Client: The target is the alkyl hydroperoxide reductase AhpD from Desulfovibrionales: MEPAEKATELFRQMNKNRRDVFKAYQSFTSSIKKGSSIEDKYQSLILIACSILSQCDMCISLHVQNAATHGATKDEIIDAGLLAVAMGGSPRMMYMRHIYEEVDKLFD

The starting design is a nanobody: QLQLVESGGGLVQAGGSLRLSCTASGSTYDGGWFRQGPGKEREFVAYINSDGSDTYYADSVKGRFTISRDNAKNTLYLQMNSLKSEDTAVYYCAAREEYIGGALVWGKGTRVTVSS

Predicted complex (target, then binder):
Amino acid sequence: MEPAEKATELFRQMNKNRRDVFKAYQSFTSSIKKGSSIEDKYQSLILIACSILSQCDMCISLHVQNAATHGATKDEIIDAGLLAVAMGGSPRMMYMRHIYEEVDKLFD
Amino acid sequence: QLQLVESGGGLVQAGGSLRLSCTASGSTYDGGWFRQGPGKEREFVAYINSDGSDTYYADSVKGRFTISRDNAKNTLYLQMNSLKSEDTAVYYCAAREEYIGGALVWGKGTRVTVSS
């Protein structure tokens, strides 16, 4: 199962058996997104870097997909991940593999 | 859960126009269009945010394509004018609910063929 599909299944399970918690999380993060002075494309690129630093493969997949739908290029997506590597070193560099895998699927 | 239904593809002569539609279930979403031509990588085409205040286009379609939405109908539109043979592709609608980490949902695609 692909990382983004795993995340989708997790969200379905949470919405079913912990709906109030999941709805609160959605509402909280929606408020951050809608209230932001940063355009959606750049929010997505920042979240890619955050995902690399957090070493979260499902988060990487979701935010790479979101960046692409907001018009980010392959190069912008890769460079966002590399900024995280600059801060996090070799262990974060390993997670760049997930960026390349997602870009290959989206721009294939 | 967000679901997408696409329509409007077909055969059109070069220089002609076509409008694609993508009807979504759900209340608020960002959305856009991707396309994949024969033997080519899938590429971004256009994006629109939930209230229509922000749009973005691939350079290859700027000035010719217009993305819009009708939130009363939960529908995205892609108006394609001045079509070229290079625009021949399967066009995919993609959208997600507006929260951080929302999963992207894809349509099945609709084929557009531009003949000379």

How does it sit?

Consultant: All structures and binding outcomes here are computed, not measured. Numbering runs sequentially along each chain, with no antibody scheme.

The nanobody's framework residues Phe34, Phe44, Tyr47 and Tyr56 cover the target from Ala68 to Gly71, where a helix ends, and its Glu41 pairs with target Lys74. In its long CDR3 loop, Glu98, Tyr99 and Ile100 lie around target Thr29 and Ser30, while Leu104 rests against target Gln65 and Thr69.

Client: What does G102A, in that loop, do to binding?

Consultant: It strengthens predicted binding, and this mutant becomes the incumbent, the best design so far. Glycine only grazes target Leu62, whereas alanine's methyl meets target Thr8 and Phe11. The whole pose also shifts: binder Arg42 gains a backbone hydrogen bond with target Phe107, and binder Asp30 leaves both its salt bridge with target Lys33 and the like charge of target Asp40. The gain may therefore reflect more than the methyl's own contacts.

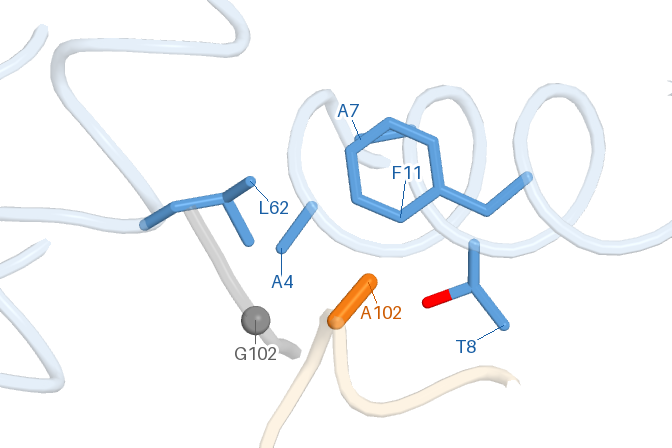
G102A beside target Thr8, Phe11 and Leu62, with the old side chain gray, the new one orange and target residues blue. Throughout, dashed lines are the polar contacts of just the one model drawn; the description keeps to bonds found in a majority of the models.

Client: What does A103I do to affinity?

Consultant: It reduces predicted affinity. Isoleucine keeps alanine's contact with target Ala4 and its backbone hydrogen bond to target Thr8, and also reaches target Glu5. However, binder Leu104 stops nestling against target Gln65, so the bulk may unsettle the loop.

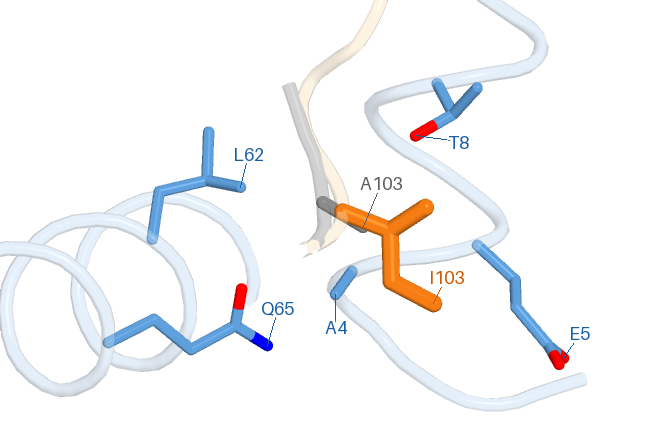
A103I near target Ala4, Glu5 and Thr8.

Client: Does the L104N mutant bind more tightly than the incumbent?

Consultant: No, it is predicted to bind less tightly. The backbone hydrogen bond to target Gln65 survives, but polar asparagine gives up leucine's close fit against target Gln65 and Thr69. That nonpolar cover seems useful even over polar residues.

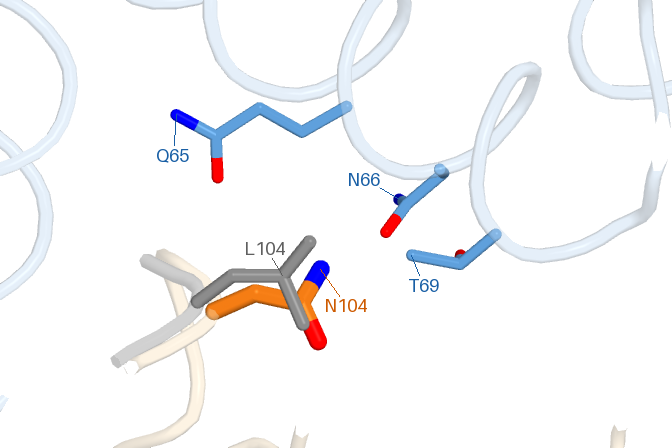
L104N near target Gln65, Asn66 and Thr69.

Client: Should I prioritize Y47Q+L104H?

Consultant: No, predicted binding falls. Binder Gln47 keeps tyrosine's contact with target His70 but loses Thr69. Binder His104 retains leucine's contacts, adding a touch on target Asn66 and a hydrogen bond to target Thr69. The replacements come together, so neither can be blamed alone.

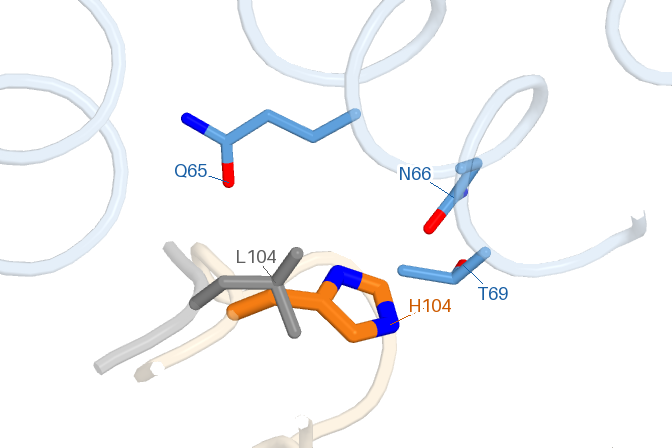
L104H beside target Gln65, Asn66 and Thr69.

Client: What does A102L do to binding?

Consultant: It weakens modelled binding. Alanine touches target Thr8 and Phe11; leucine spreads across target Ala7, Phe11 and Leu62, with a backbone hydrogen bond to Thr8. These broader contacts don't explain the loss, though crowding might.

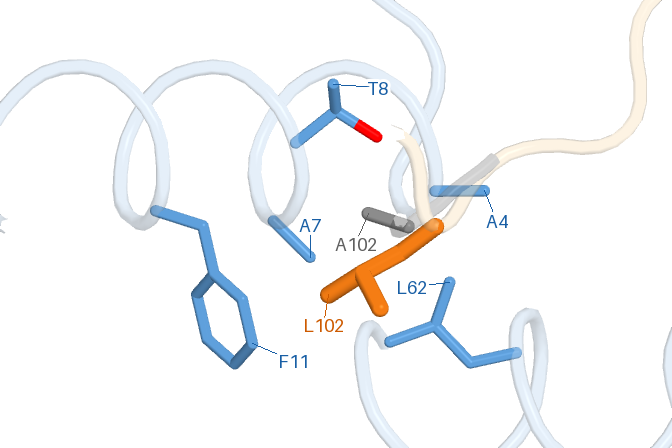
A102L among target Ala7, Thr8, Phe11 and Leu62.

Client: How does A102R affect affinity?

Consultant: It lowers expected affinity. Arginine holds on to target Phe11 but loses Thr8. A long, charged side chain probably suits this largely nonpolar patch poorly, and new hydrogen bonds elsewhere, including binder Arg96 to target Thr69, don't compensate.

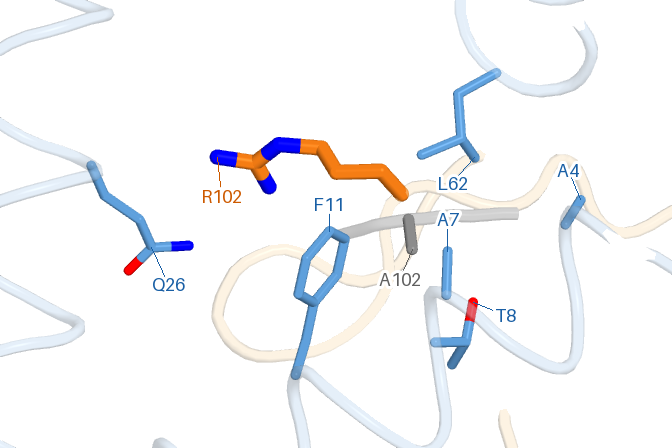
A102R near target Thr8, Phe11 and Gln26.

Client: Is A103F a tighter binder than the incumbent?

Consultant: No, it is computed to be weaker. The ring reaches target Glu5 as well as Ala4, but alanine's backbone hydrogen bond to target Thr8 disappears. So do binder Glu97's salt bridge with target Arg12 and binder Arg42's backbone bond with target Phe107. As with isoleucine, bulk here appears to cost contacts elsewhere.

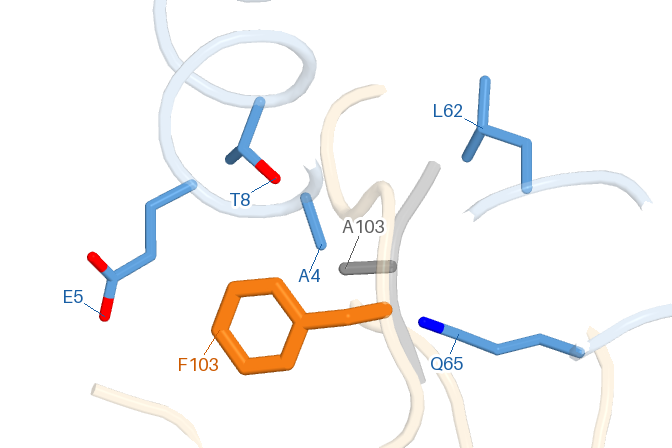
A103F beside target Ala4, Glu5 and Thr8.

Client: Should A102P be high on my list?

Consultant: No, predicted binding drops. Proline keeps alanine's contacts with target Thr8 and Phe11 and adds Leu62, so contacts offer no explanation. Its ring may restrict the loop's backbone unfavorably.

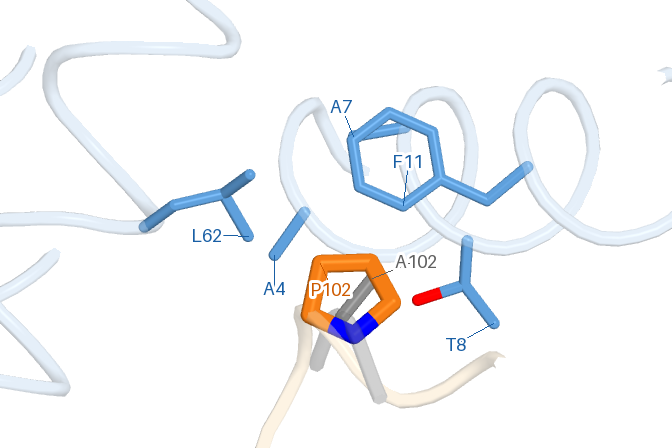
A102P near target Thr8, Phe11 and Leu62.

Client: What does S50Y+Y99D do to binding?

Consultant: It strengthens predicted binding, and both replacements enter the incumbent. Binder Asp99 keeps tyrosine's backbone hydrogen bond to target Gln26 and adds a salt bridge with target Lys23. Binder position 50 makes no lasting target contact as serine or tyrosine. Charge pairing is a plausible reason, but no mutant separates the two replacements.

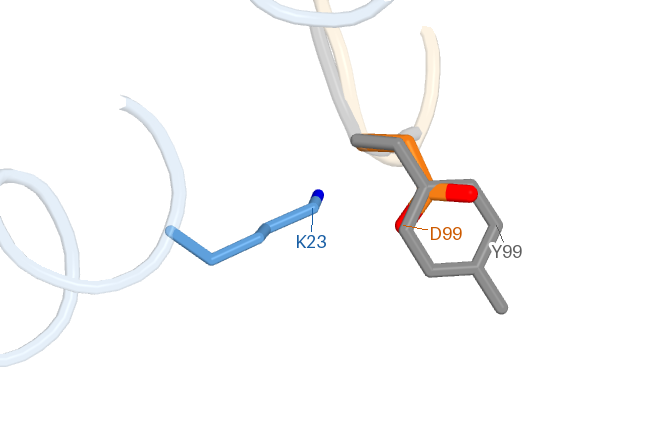
Y99D beside target Lys23.

Client: What does I100V do to affinity?

Consultant: It leaves predicted affinity about the same, so the incumbent keeps Ile100. In the shifted pose, isoleucine lies against target Phe11, Arg12 and Asn15. Valine, a carbon smaller but also branched at the beta carbon, reaches the same residues.

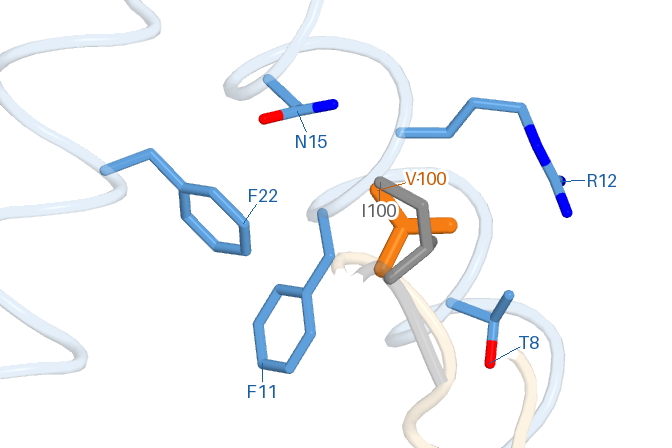
I100V against target Phe11, Arg12 and Asn15.

Client: Does the I100P mutant bind more tightly than the incumbent?

Consultant: No, far less tightly in the prediction. Proline still meets target Phe11 and Arg12 but trades Asn15 for Phe22. Its backbone bonds to target Gln26, while binder Asp99 loses its own bond to that residue. This suggests that proline's rigid ring rearranges an important stretch of the loop.

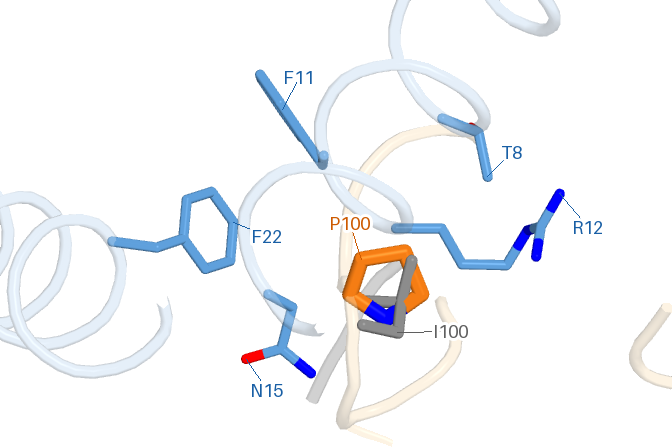
I100P near target Phe11, Arg12, Asn15 and Phe22.

Client: Does A102Y deserve priority?

Consultant: No, modelled binding falls. In the current incumbent, alanine tucks among target Ala7, Thr8, Phe11 and Leu62. Tyrosine extends to target Gln26 but leaves Ala7 and Thr8, and binder Ala103 loses its backbone bond to Thr8. The ring probably pushes the loop off that helix.

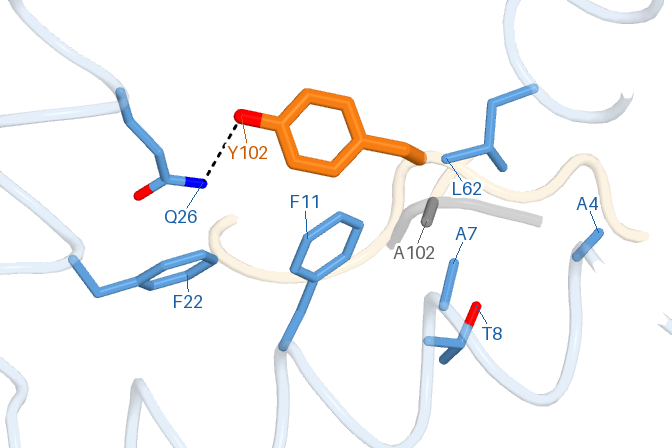
A102Y among target Thr8, Phe11, Gln26 and Leu62.

Client: What happens to binding with I100L?

Consultant: It is predicted to weaken. Leucine keeps target Phe11 and Arg12 but loses Asn15, as proline does. Since leucine matches isoleucine in size, and valine is tolerated, branching next to the backbone seems to matter more than volume.

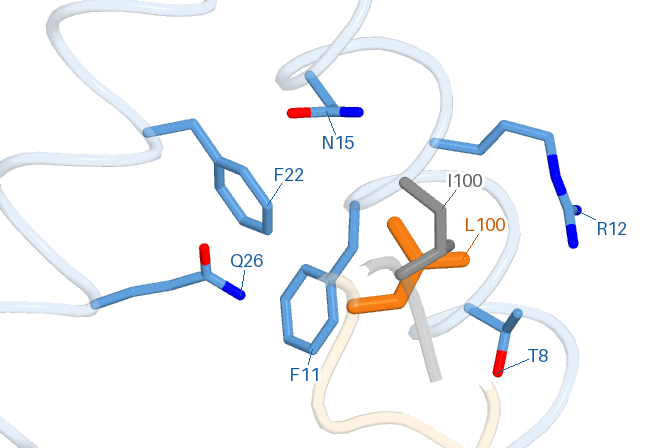
I100L beside target Phe11, Arg12 and Asn15.

Client: What does A102S do to affinity?

Consultant: It reduces computed affinity. Serine retains target Thr8 but loses Ala7, Phe11 and Leu62, and binder Asp99's salt bridge with target Lys23 goes too. A hydroxyl is probably costly to bury among these nonpolar side chains, so smallness alone isn't enough.

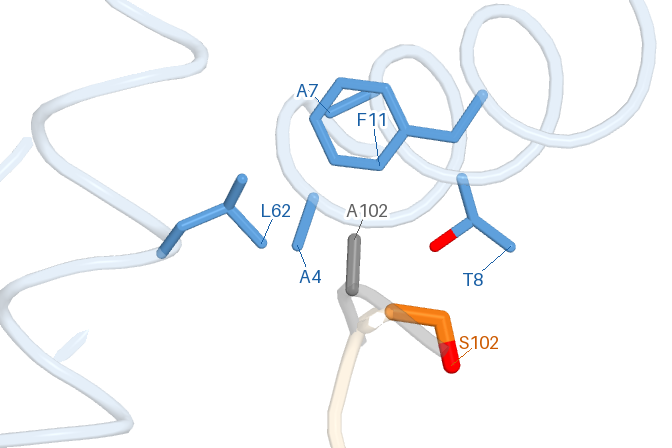
A102S near target Ala7, Thr8, Phe11 and Leu62.

Client: Does R96Q hold the target more tightly than the incumbent does?

Consultant: No, its predicted hold is looser. Binder Arg96 hydrogen-bonds to target Asn66, which the shorter glutamine hardly reaches. Being polar is apparently insufficient without the length.

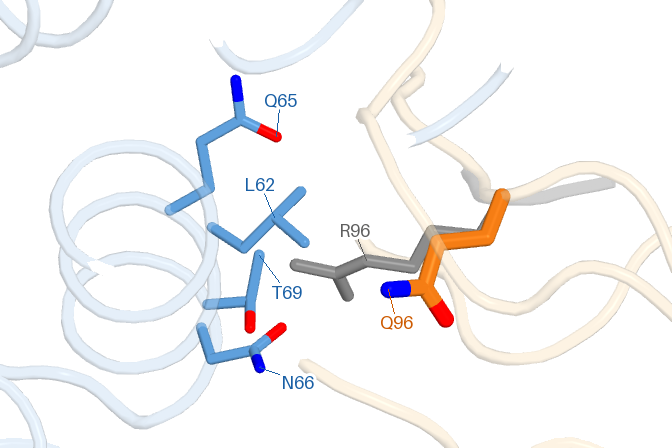
R96Q near target Gln65, Asn66 and Thr69.

Client: Should I prioritize Y47F?

Consultant: Yes, predicted binding rises, and this mutant becomes the incumbent. Without its hydroxyl, the ring stays on target Thr69 and leaves His70. Binder Arg42 gains hydrogen bonds to the backbone of target Lys105 and Leu106, although binder Asp99 loses its salt bridge with target Lys23. The local contacts don't explain the gain; the framework may settle more favorably.

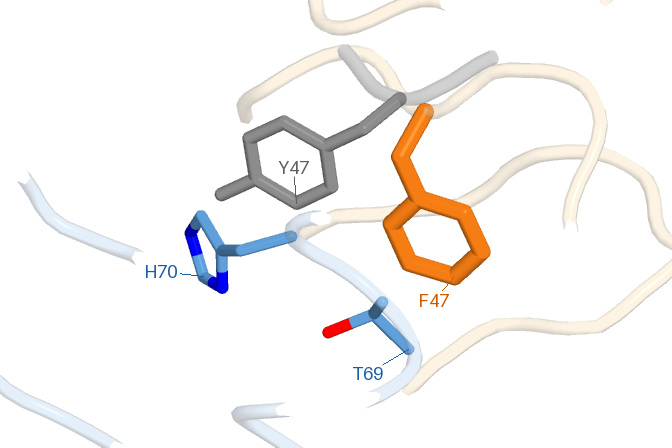
Y47F beside target Thr69 and His70.

Client: What does A102G do to binding?

Consultant: It strengthens predicted binding, so glycine returns to the incumbent. Alanine by now leans only on target Phe11, while glycine skims target Thr8, Phe11, Leu62 and Gln65. Binder Asp99 regains its salt bridge with target Lys23, perhaps because the loop is more flexible. Alanine wins in the starting design and glycine here, so the preference seems to depend on the surrounding sequence and pose.

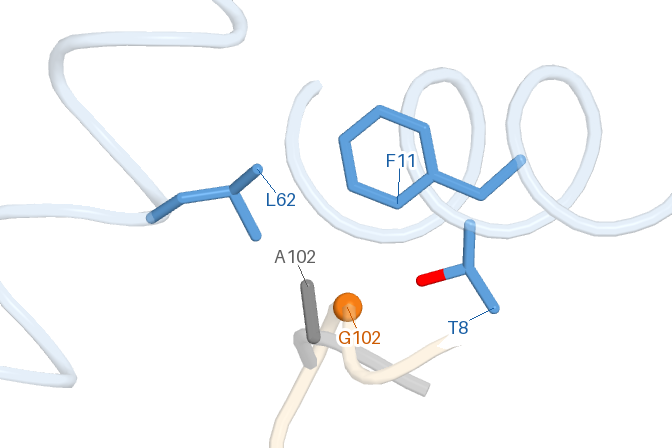
A102G near target Thr8, Phe11 and Leu62.

Client: Which design is best overall?

Consultant: The one carrying Y47F+S50Y+Y99D, with its original Gly102 restored: QLQLVESGGGLVQAGGSLRLSCTASGSTYDGGWFRQGPGKEREFVAFINYDGSDTYYADSVKGRFTISRDNAKNTLYLQMNSLKSEDTAVYYCAAREEDIGGALVWGKGTRVTVSS

It is predicted to bind far better than the start, and its interface is modelled with confidence.

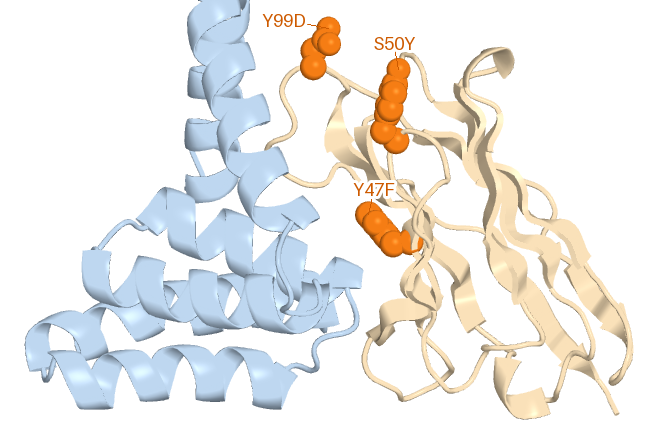
The whole final complex, with the target pale blue, the binder pale orange and the side chains of Y47F+S50Y+Y99D as orange spheres.

Client: What does this target want from a binder?

Consultant: In the binder's loop, the predictions favor a beta-branched, nonpolar residue at 100, isoleucine or valine, against target Phe11, Arg12 and Asn15. The best design also sets acidic residues opposite basic ones: binder Glu97 meets target Arg12, and binder Asp99 meets target Lys23 and Arg19, though Asp99's benefit is never separated from that of binder Tyr50. Glycine or alanine suits binder position 102, depending on context, and alanine suits 103. Binder Leu104 covers target Gln65 and Thr69, and arginine is preferred to glutamine at 96.

In the framework, the predictions favor phenylalanine at 47, joining binder Phe34 and Phe44 around target Thr69. Binder Glu41 pairs with target Lys74, and binder Gln36, Arg42 and Trp106 hold the target's C-terminal end, though no mutant tests these supporting positions.

The predictions argue against bulk at binder positions 102 and 103, serine or proline at 102, asparagine at 104, and leucine or especially proline at 100. Extra contacts at one position are no assurance of a better design, particularly when they come at the expense of contacts elsewhere.